# Side-chain swaps in an antibody Fv against a gammaproteobacterial PNPLA domain-containing protein

Target sequence: MESNILEGVVIGASGGSIAGITVYLIQYLHQKARDFLEMRRINEWLKENSTGGKWRSTRAIASWTNLPEDRVQYLCSKDKEIKLSTGENEGLWGHRESVYLTDC

Starting Fv: VH: QVQLVQSGAEVKKPGASVKVSCKASGYTFDESPIHWVRQAPGQGLEWMGYILPYYGRTKYAQNFQDRVTMTRDTSISTAYMELSRLRSDDTAVYYCARGGDDPHLPHFFAYWGQGTTVTVSS VL: DIVMSQSPSSLSASVGDRVTITCKSSQSLYDDDTDKNFLAWYQQKPGKSPKLLIYWASRRASGVPDRFSGSGSGTDFTLTISSLQPEDFATYYCQQQYSGITFGQGTKLEIK

A model of the two together, with the target as the first chain:
Amino acid sequence: MESNILEGVVIGASGGSIAGITVYLIQYLHQKARDFLEMRRINEWLKENSTGGKWRSTRAIASWTNLPEDRVQYLCSKDKEIKLSTGENEGLWGHRESVYLTDC
Amino acid sequence: QVQLVQSGAEVKKPGASVKVSCKASGYTFDESPIHWVRQAPGQGLEWMGYILPYYGRTKYAQNFQDRVTMTRDTSISTAYMELSRLRSDDTAVYYCARGGDDPHLPHFFAYWGQGTTVTVSS
Amino acid sequence: DIVMSQSPSSLSASVGDRVTITCKSSQSLYDDDTDKNFLAWYQQKPGKSPKLLIYWASRRASGVPDRFSGSGSGTDFTLTISSLQPEDFATYYCQQQYSGITFGQGTKLEIK
Repeated sequence: MESNILEGVVIGASGGSIAGITVYLIQYLHQKARDFLEMRRINEWLKENSTGGKWRSTRAIASWTNLPEDRVQYLCSKDKEIKLSTGENEGLWGHRESVYLTDC
Repeated sequence: QVQLVQSGAEVKKPGASVKVSCKASGYTFDESPIHWVRQAPGQGLEWMGYILPYYGRTKYAQNFQDRVTMTRDTSISTAYMELSRLRSDDTAVYYCARGGDDPHLPHFFAYWGQGTTVTVSS
Repeated sequence: DIVMSQSPSSLSASVGDRVTITCKSSQSLYDDDTDKNFLAWYQQKPGKSPKLLIYWASRRASGVPDRFSGSGSGTDFTLTISSLQPEDFATYYCQQQYSGITFGQGTKLEIK
């Protein structure tokens, strides 16, 4: 009788913990998938649009990819193929290879 | 500092090929494109194309696309331009050139080789 | 292709003169995001390689004397030498990199 009650409490607590871990994992995976897809969207746009030293503003990227500017800034900083300019064009983004290419 | 040193003068007959070398020093030969620009006697500058040494990726001007090949050997920091099916109007000085140190200036040619004279005569 | 036209084809001037060379492009060279005009000026002395003078239409390259200045925007650009020196005898070229790479035909400056 009391072991059945204790078993029920342990099973219930374990089930609640598994459900909580499962929800957290699903949310984590959805966030990572979103990051990946949005980062790819930014990367592919910059590959085509930052040619010939035409570094792009956060605002331009946000407008063309339909993302908030803070989101663009975050994702660009994580992408190894995307560079942040310094000096004269400080705060602009470019695709690592494309900035060296011509668009003709 | 940054230097681009080209191979010596060439004399060729029509129909032949020429391969000009451009040895880079004073920087890491893998990021900035090496461009090729030629100049016929008494004429202006004509862009021929570039190579990105790291990727080996090339872009050729339309006028040269069927006759020019640009390559590199990263182990000796050297770019090459080969022009085939030479004609007498290919007689020119051929330059290699690189953009400035700032990645914002990839095609404004801050550094030039000394030039290689190629003479095509029968 | 963007066509670059320089004017004049040649000119003669004396030491100390102010010299103006113009370059016109068939398309705008201005990029909104960078706020730059993608135009350069080069100097070439006989028998020598070209030397970069001006980039982004108005910025002097390293080691270029203050007497050289660039101006203009869009399609119309100017190289000015404020006080001509004997060593400024050369041919001058404009060059765009907005779309592809093309040079102007050159302006030969002869010093009297």

The site on the PNPLA domain-containing protein consisted mainly of loops: G52–S57, the E88/N89 pair and the tail from E97 to C104. Initially, the binder's heavy chain (HC) covered most of the tail, while its light chain (LC) faced the basic K54 and R56 and the acidic E88. Binder residues always carry HC or LC, and unprefixed residues are the target's; numbering is sequential along each chain. All structures were computed, and every statement about binding is a prediction from the modelled interface, not a measurement.

## The tail and the G52–S57 loop

Mutant 1 combined HC Y50F with HC P103I, and predicted binding was stronger than for the starting Fv. In CDR-H3, proline had packed only on W55, whereas isoleucine also reached K83, V99 and Y100. The CDR-H2 phenylalanine stayed against L101 and T102 but, lacking a hydroxyl, lost the hydrogen bond to the T102 backbone. Broader nonpolar packing may have outweighed that loss. This mutant became the incumbent.

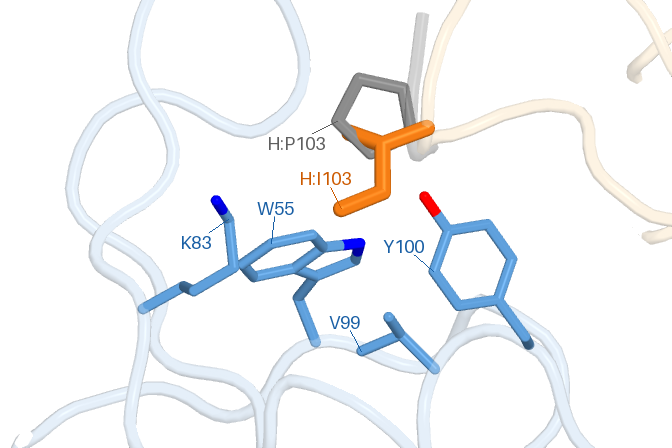
HC P103I (old side chain gray, new orange) is shown with target W55, K83, V99 and Y100 (blue). The close-ups each come from a single predicted structure, whose polar contacts are dashed; the text goes by what most predictions agree on, which may be fewer bonds.

Mutant 2 carried LC D31E, LC F38I and LC S99V and was far less likely to bind, by the model. LC D31 had formed a salt bridge with R56, LC F38 had rested on G53 and K54, and LC S99 had grazed the tail. The mutant could not be placed reliably, so its contacts were unknown.

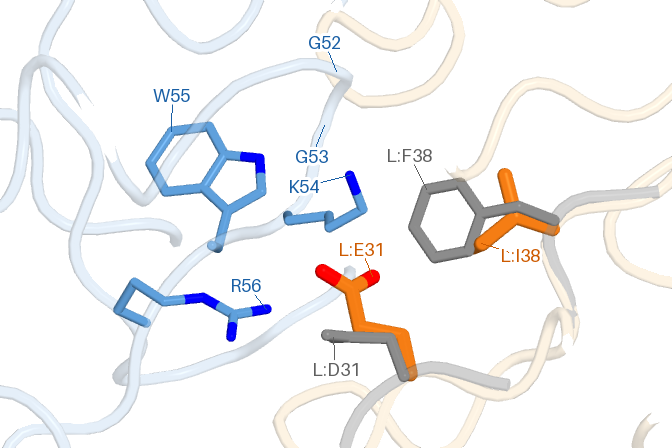
LC D31E and LC F38I are overlaid on the incumbent's pose beside target G52–R56.

In mutant 3, HC F50Y, HC H107L and LC Q97V together had a positive predicted effect. The CDR-H3 leucine gave up histidine's hydrogen bond to the Y100 backbone and packed on G52 and T102. The CDR-L3 valine lost glutamine's bond to the G52 backbone, and the restored tyrosine packed as phenylalanine had. Nonpolar side chains may suit the surface around G52 better than polar ones, which must shed water on burial. All three swaps were carried into the new incumbent.

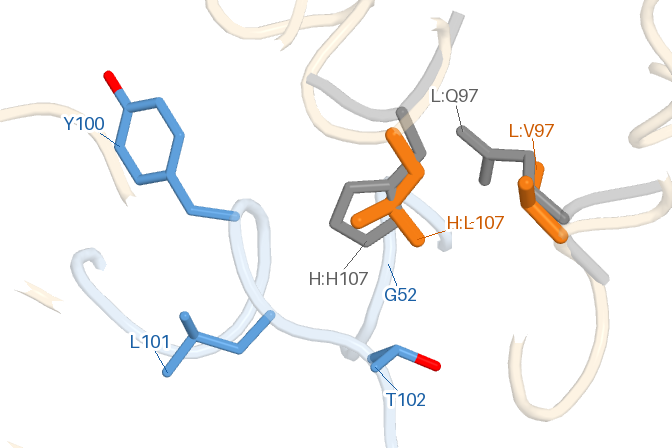
HC H107L and LC Q97V appear with target G52, Y100, L101 and T102.

Mutant 4, HC L107G with LC Y98D, had much weaker predicted binding. Glycine removed the leucine's packing on G52 and T102, and LC G100 lost its backbone hydrogen bonds to the tail. The aspartate exchanged aromatic packing on K54 for a salt bridge, apparently too little compensation.

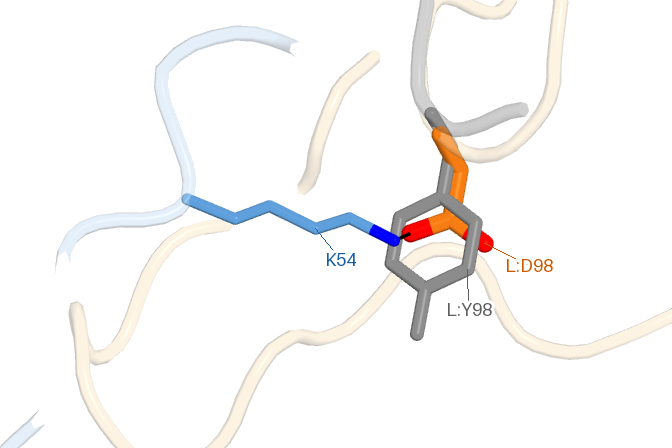
LC Y98D is shown beside target K54.

## The surface around W55, R56 and E88

For mutant 5, LC D31E plus LC W56K, the predicted effect was strongly negative. The glutamate preserved the bridge to R56, and the CDR-L2 lysine added one to E88, where tryptophan had only packed. However, HC D102 now lay near the like-charged E88, and HC H104 no longer packed on that residue, which may have offset the new pairing.

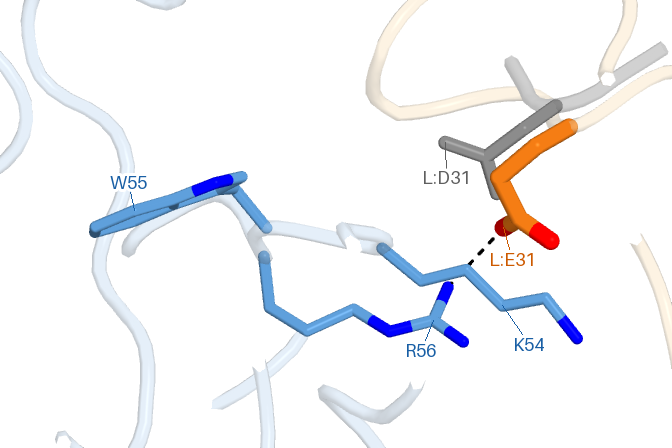
LC D31E is drawn with target K54, W55 and R56.

HC K59F, LC T34V and LC F38H made mutant 6 much less likely to bind in the model. The original residues had packed on C104, on K54, W55 and N89, and on G53 and K54, respectively. No dependable complex emerged to show which contacts suffered.

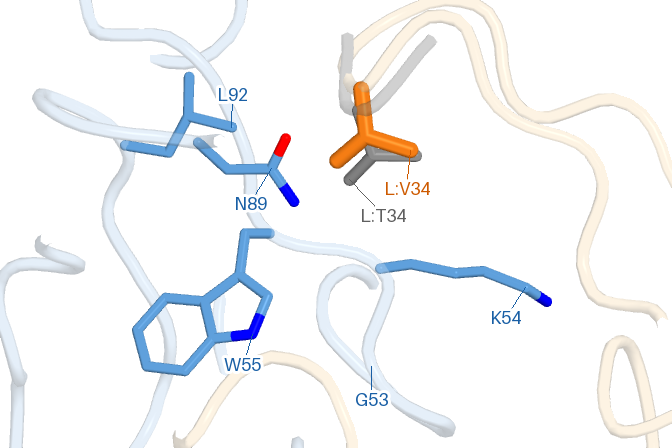
LC T34V appears among target K54, W55 and N89.

Mutant 7 introduced HC P106A, LC T34Q and LC S99N, and predicted binding was far weaker. Alanine kept proline's contact with Y100, but glutamine lost threonine's packing on N89, and asparagine lost serine's hydrogen bond to D103. HC H104 also stopped bonding to W55, suggesting that the larger amides disturbed a close fit.

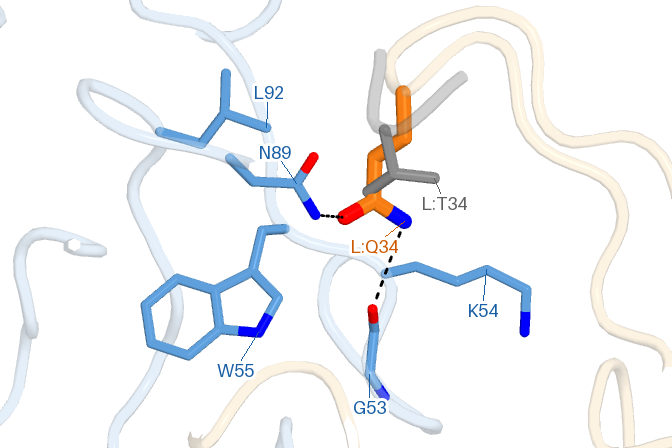
LC T34Q is shown with target K54, W55 and N89.

With HC I103P, LC D33E and LC S99D, mutant 8 had weaker predicted binding. Proline retained only Y100 among the isoleucine's partners. The CDR-L1 glutamate still bonded to S57 but lost aspartate's salt bridge to R56, so keeping the charge did not preserve the pairing. LC D99 replaced a hydrogen bond to D103 with a probably repulsive approach between acids.

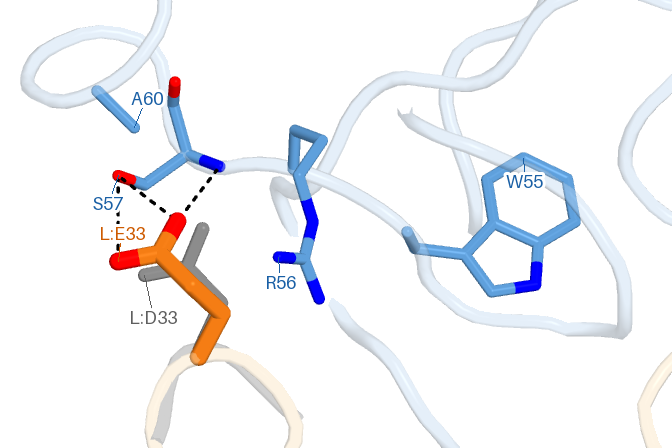
LC D33E is drawn beside target R56 and S57.

## The G52/T102 surface and the R56 edge

Mutant 9 paired HC Y55F with HC L107R, for a large negative predicted effect. The CDR-H2 phenylalanine only brushed E97, on which tyrosine had packed. Arginine kept the leucine's partners, G52 and T102, and added hydrogen bonds to both. The cost of burying its charge may have exceeded their benefit.

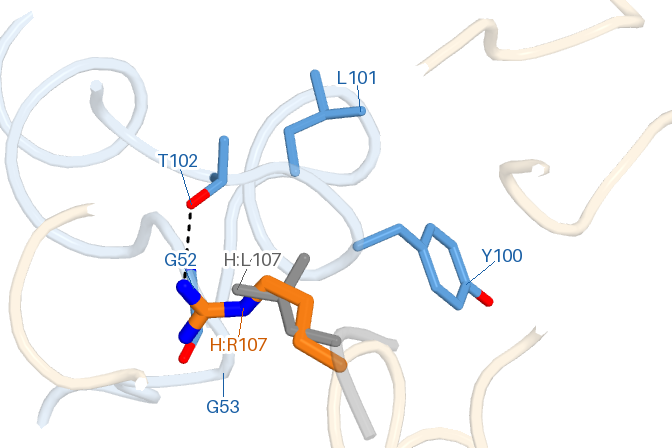
HC L107R appears with target G52, G53 and Y100–T102.

Mutant 10 (HC Y50W, LC D33L and LC S99R) was predicted to be far less likely to bind. The model found no reliable arrangement for it. Leucine could not have reproduced the side-chain bonds of LC D33 to R56 and S57, and the other swaps added bulk where HC Y50 and LC S99 had met the tail.

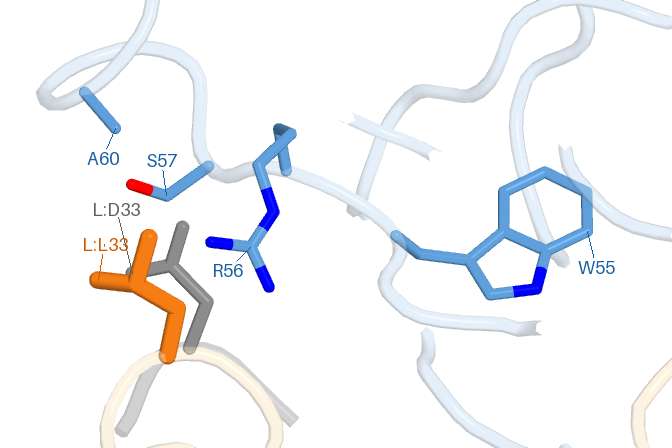
LC D33L is overlaid on the incumbent's pose near target R56 and S57.

In mutant 11, LC D33S, LC S99T and LC I101F sharply lowered the modelled likelihood of binding. Serine removed a charge facing R56, while the CDR-L3 swaps enlarged residues that had contacted D103 and T102. Either change could have mattered, but the placement was too uncertain to tell.

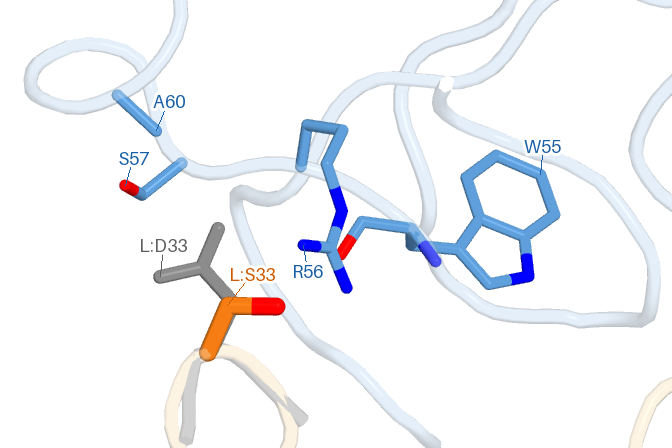
LC D33S is superimposed on the incumbent's pose beside target R56 and S57.

Mutant 12 contained HC Y50R, HC L107Y and LC D31F, and its predicted effect was strongly negative. The swaps put a charge where tyrosine had packed on L101, a larger ring where leucine had met G52 and T102, and a nonpolar group in place of an R56 salt-bridge partner. The resulting contacts could not be assigned.

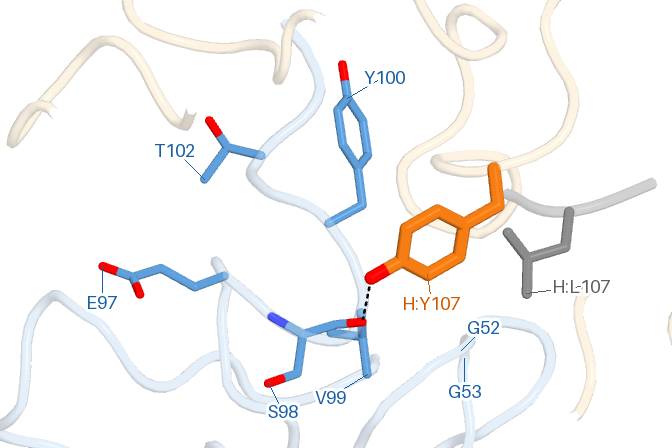
HC L107Y is shown with target G52, G53, Y100 and T102.

HC Y55V, LC D31S and LC F38G left mutant 13 far less likely to bind, by the model. Each shortened a side chain, where the originals had engaged E97, R56 and G53/K54, respectively. Lost packing and charge pairing were plausible causes, though no trustworthy structure confirmed them.

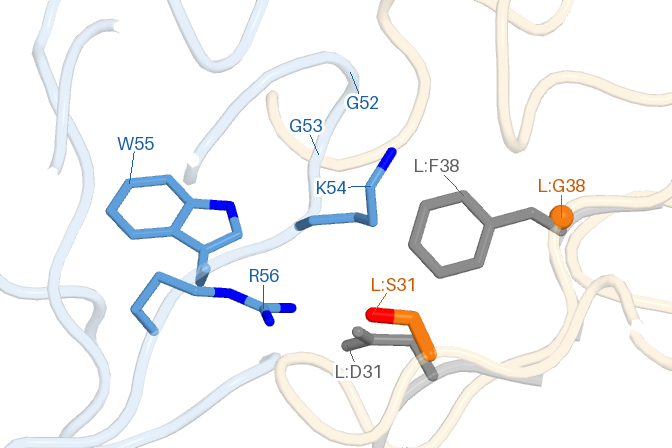
LC D31S and LC F38G are overlaid on the incumbent's pose with target G52–R56.

## The Y100 and K54/W55 contacts

For mutant 14, with HC P106A, LC T34Q and LC V97T, predicted binding was much weaker. Alanine still packed on Y100, and LC T97 grazed G52 as valine had. Glutamine reached L92 and gained hydrogen bonds to N89 and the G53 and W55 backbones. Meanwhile, HC H104 lost its W55 bond and E88 packing, so those gains may have come at a neighbour's expense.

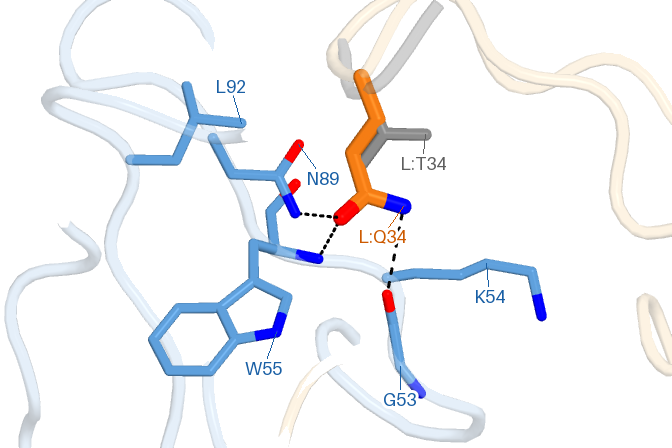
LC T34Q is drawn among target G53, K54, W55, N89 and L92.

Mutant 15 combined HC L52A, HC I103P and LC V97Y, with a strongly negative predicted effect. Alanine lost leucine's contact with E97, and proline reduced the isoleucine's broad packing to a glancing contact with Y100. Tyrosine engaged G52 no better than valine, so the mutant appeared to give up packing for nothing in return.

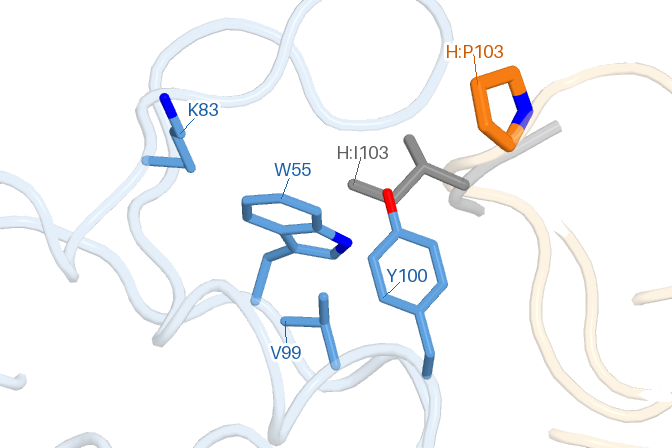
HC I103P appears with target W55, K83, V99 and Y100.

Mutant 16 carried HC P33V, HC P106A and LC Y98F, and predicted binding was stronger. Each residue kept its predecessor's partners: Y100 and L101 for the CDR-H1 valine, Y100 for alanine, and K54 for phenylalanine, whose backbone hydrogen bond needed no hydroxyl. HC L52 gained packing on Y100, but losses included the HC R57 bridge to E97, so the contacts did not clearly explain the result. This mutant became the incumbent.

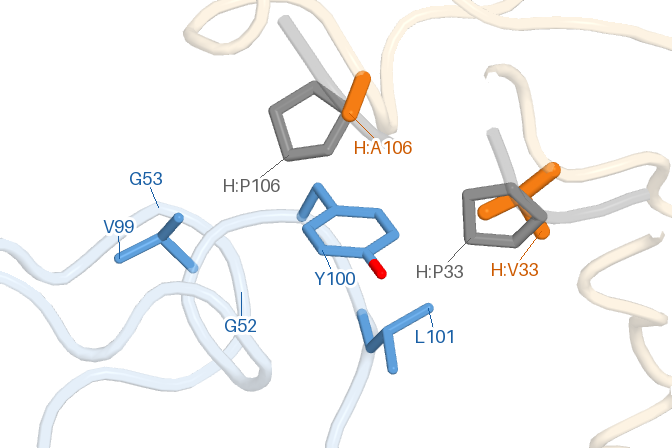
HC P33V and HC P106A are shown with target G52, G53 and V99–L101.

Mutant 17 introduced LC T34Q and LC F98Y, and predicted binding was far weaker. Tyrosine held K54 as phenylalanine had. Glutamine added hydrogen bonds to N89 and the G53 backbone, while HC H104 lost those to W55 and the E88 backbone. The W55 bond disappeared in every mutant containing LC T34Q, which implicated that swap, although it was never tested alone.

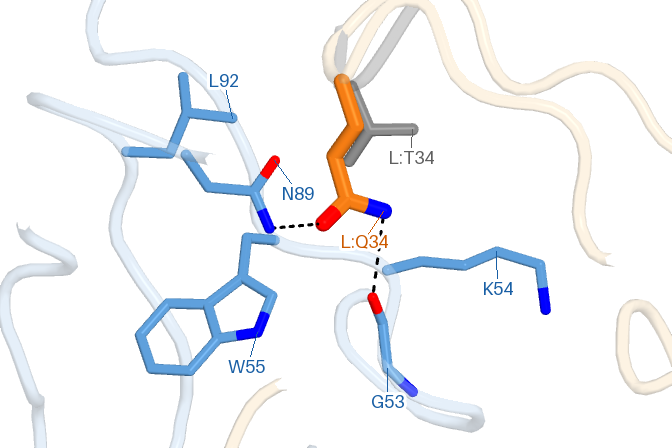
LC T34Q appears beside target G53, W55, N89 and L92.

## The interface as a whole

Mutant 16 was the best design overall, with far stronger predicted binding than the starting Fv. It differed from the start by HC P33V, HC P103I, HC P106A, HC H107L, LC Q97V and LC Y98F.

Final Fv: VH: QVQLVQSGAEVKKPGASVKVSCKASGYTFDESVIHWVRQAPGQGLEWMGYILPYYGRTKYAQNFQDRVTMTRDTSISTAYMELSRLRSDDTAVYYCARGGDDIHLALFFAYWGQGTTVTVSS VL: DIVMSQSPSSLSASVGDRVTITCKSSQSLYDDDTDKNFLAWYQQKPGKSPKLLIYWASRRASGVPDRFSGSGSGTDFTLTISSLQPEDFATYYCQQVFSGITFGQGTKLEIK

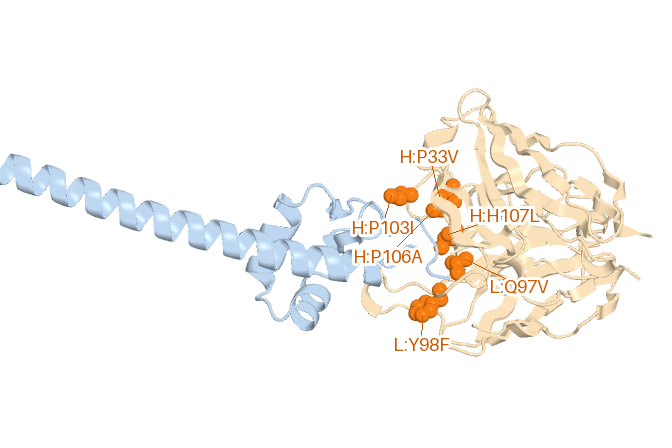
The final complex shows the target in pale blue, the binder in pale orange and side chains changed from the start as orange spheres.

Because swaps always came in groups, preferences at single positions remained inferences. Along the tail, the predictions favored nonpolar or aromatic packing: HC I103 on V99, HC V33 and HC A106 on Y100, HC Y50 on L101 and T102, and HC L107 against G52 and T102. On the basic loop, they favored the short acids LC D31 and LC D33 at R56, and the rings of LC F38 and LC F98 along K54. The best model also paired E88 with the basic LC K36 and LC R59, and had HC H104 bonding to W55, S85 and N89 alongside a compact LC T34.

The predictions disfavored combinations that altered those acids or LC F38, lengthened LC T34, replaced the small LC S99, restored proline at HC 103, or put glycine, arginine or tyrosine at HC 107. Extra salt bridges and hydrogen bonds brought no predicted gain when the surrounding fit was disturbed.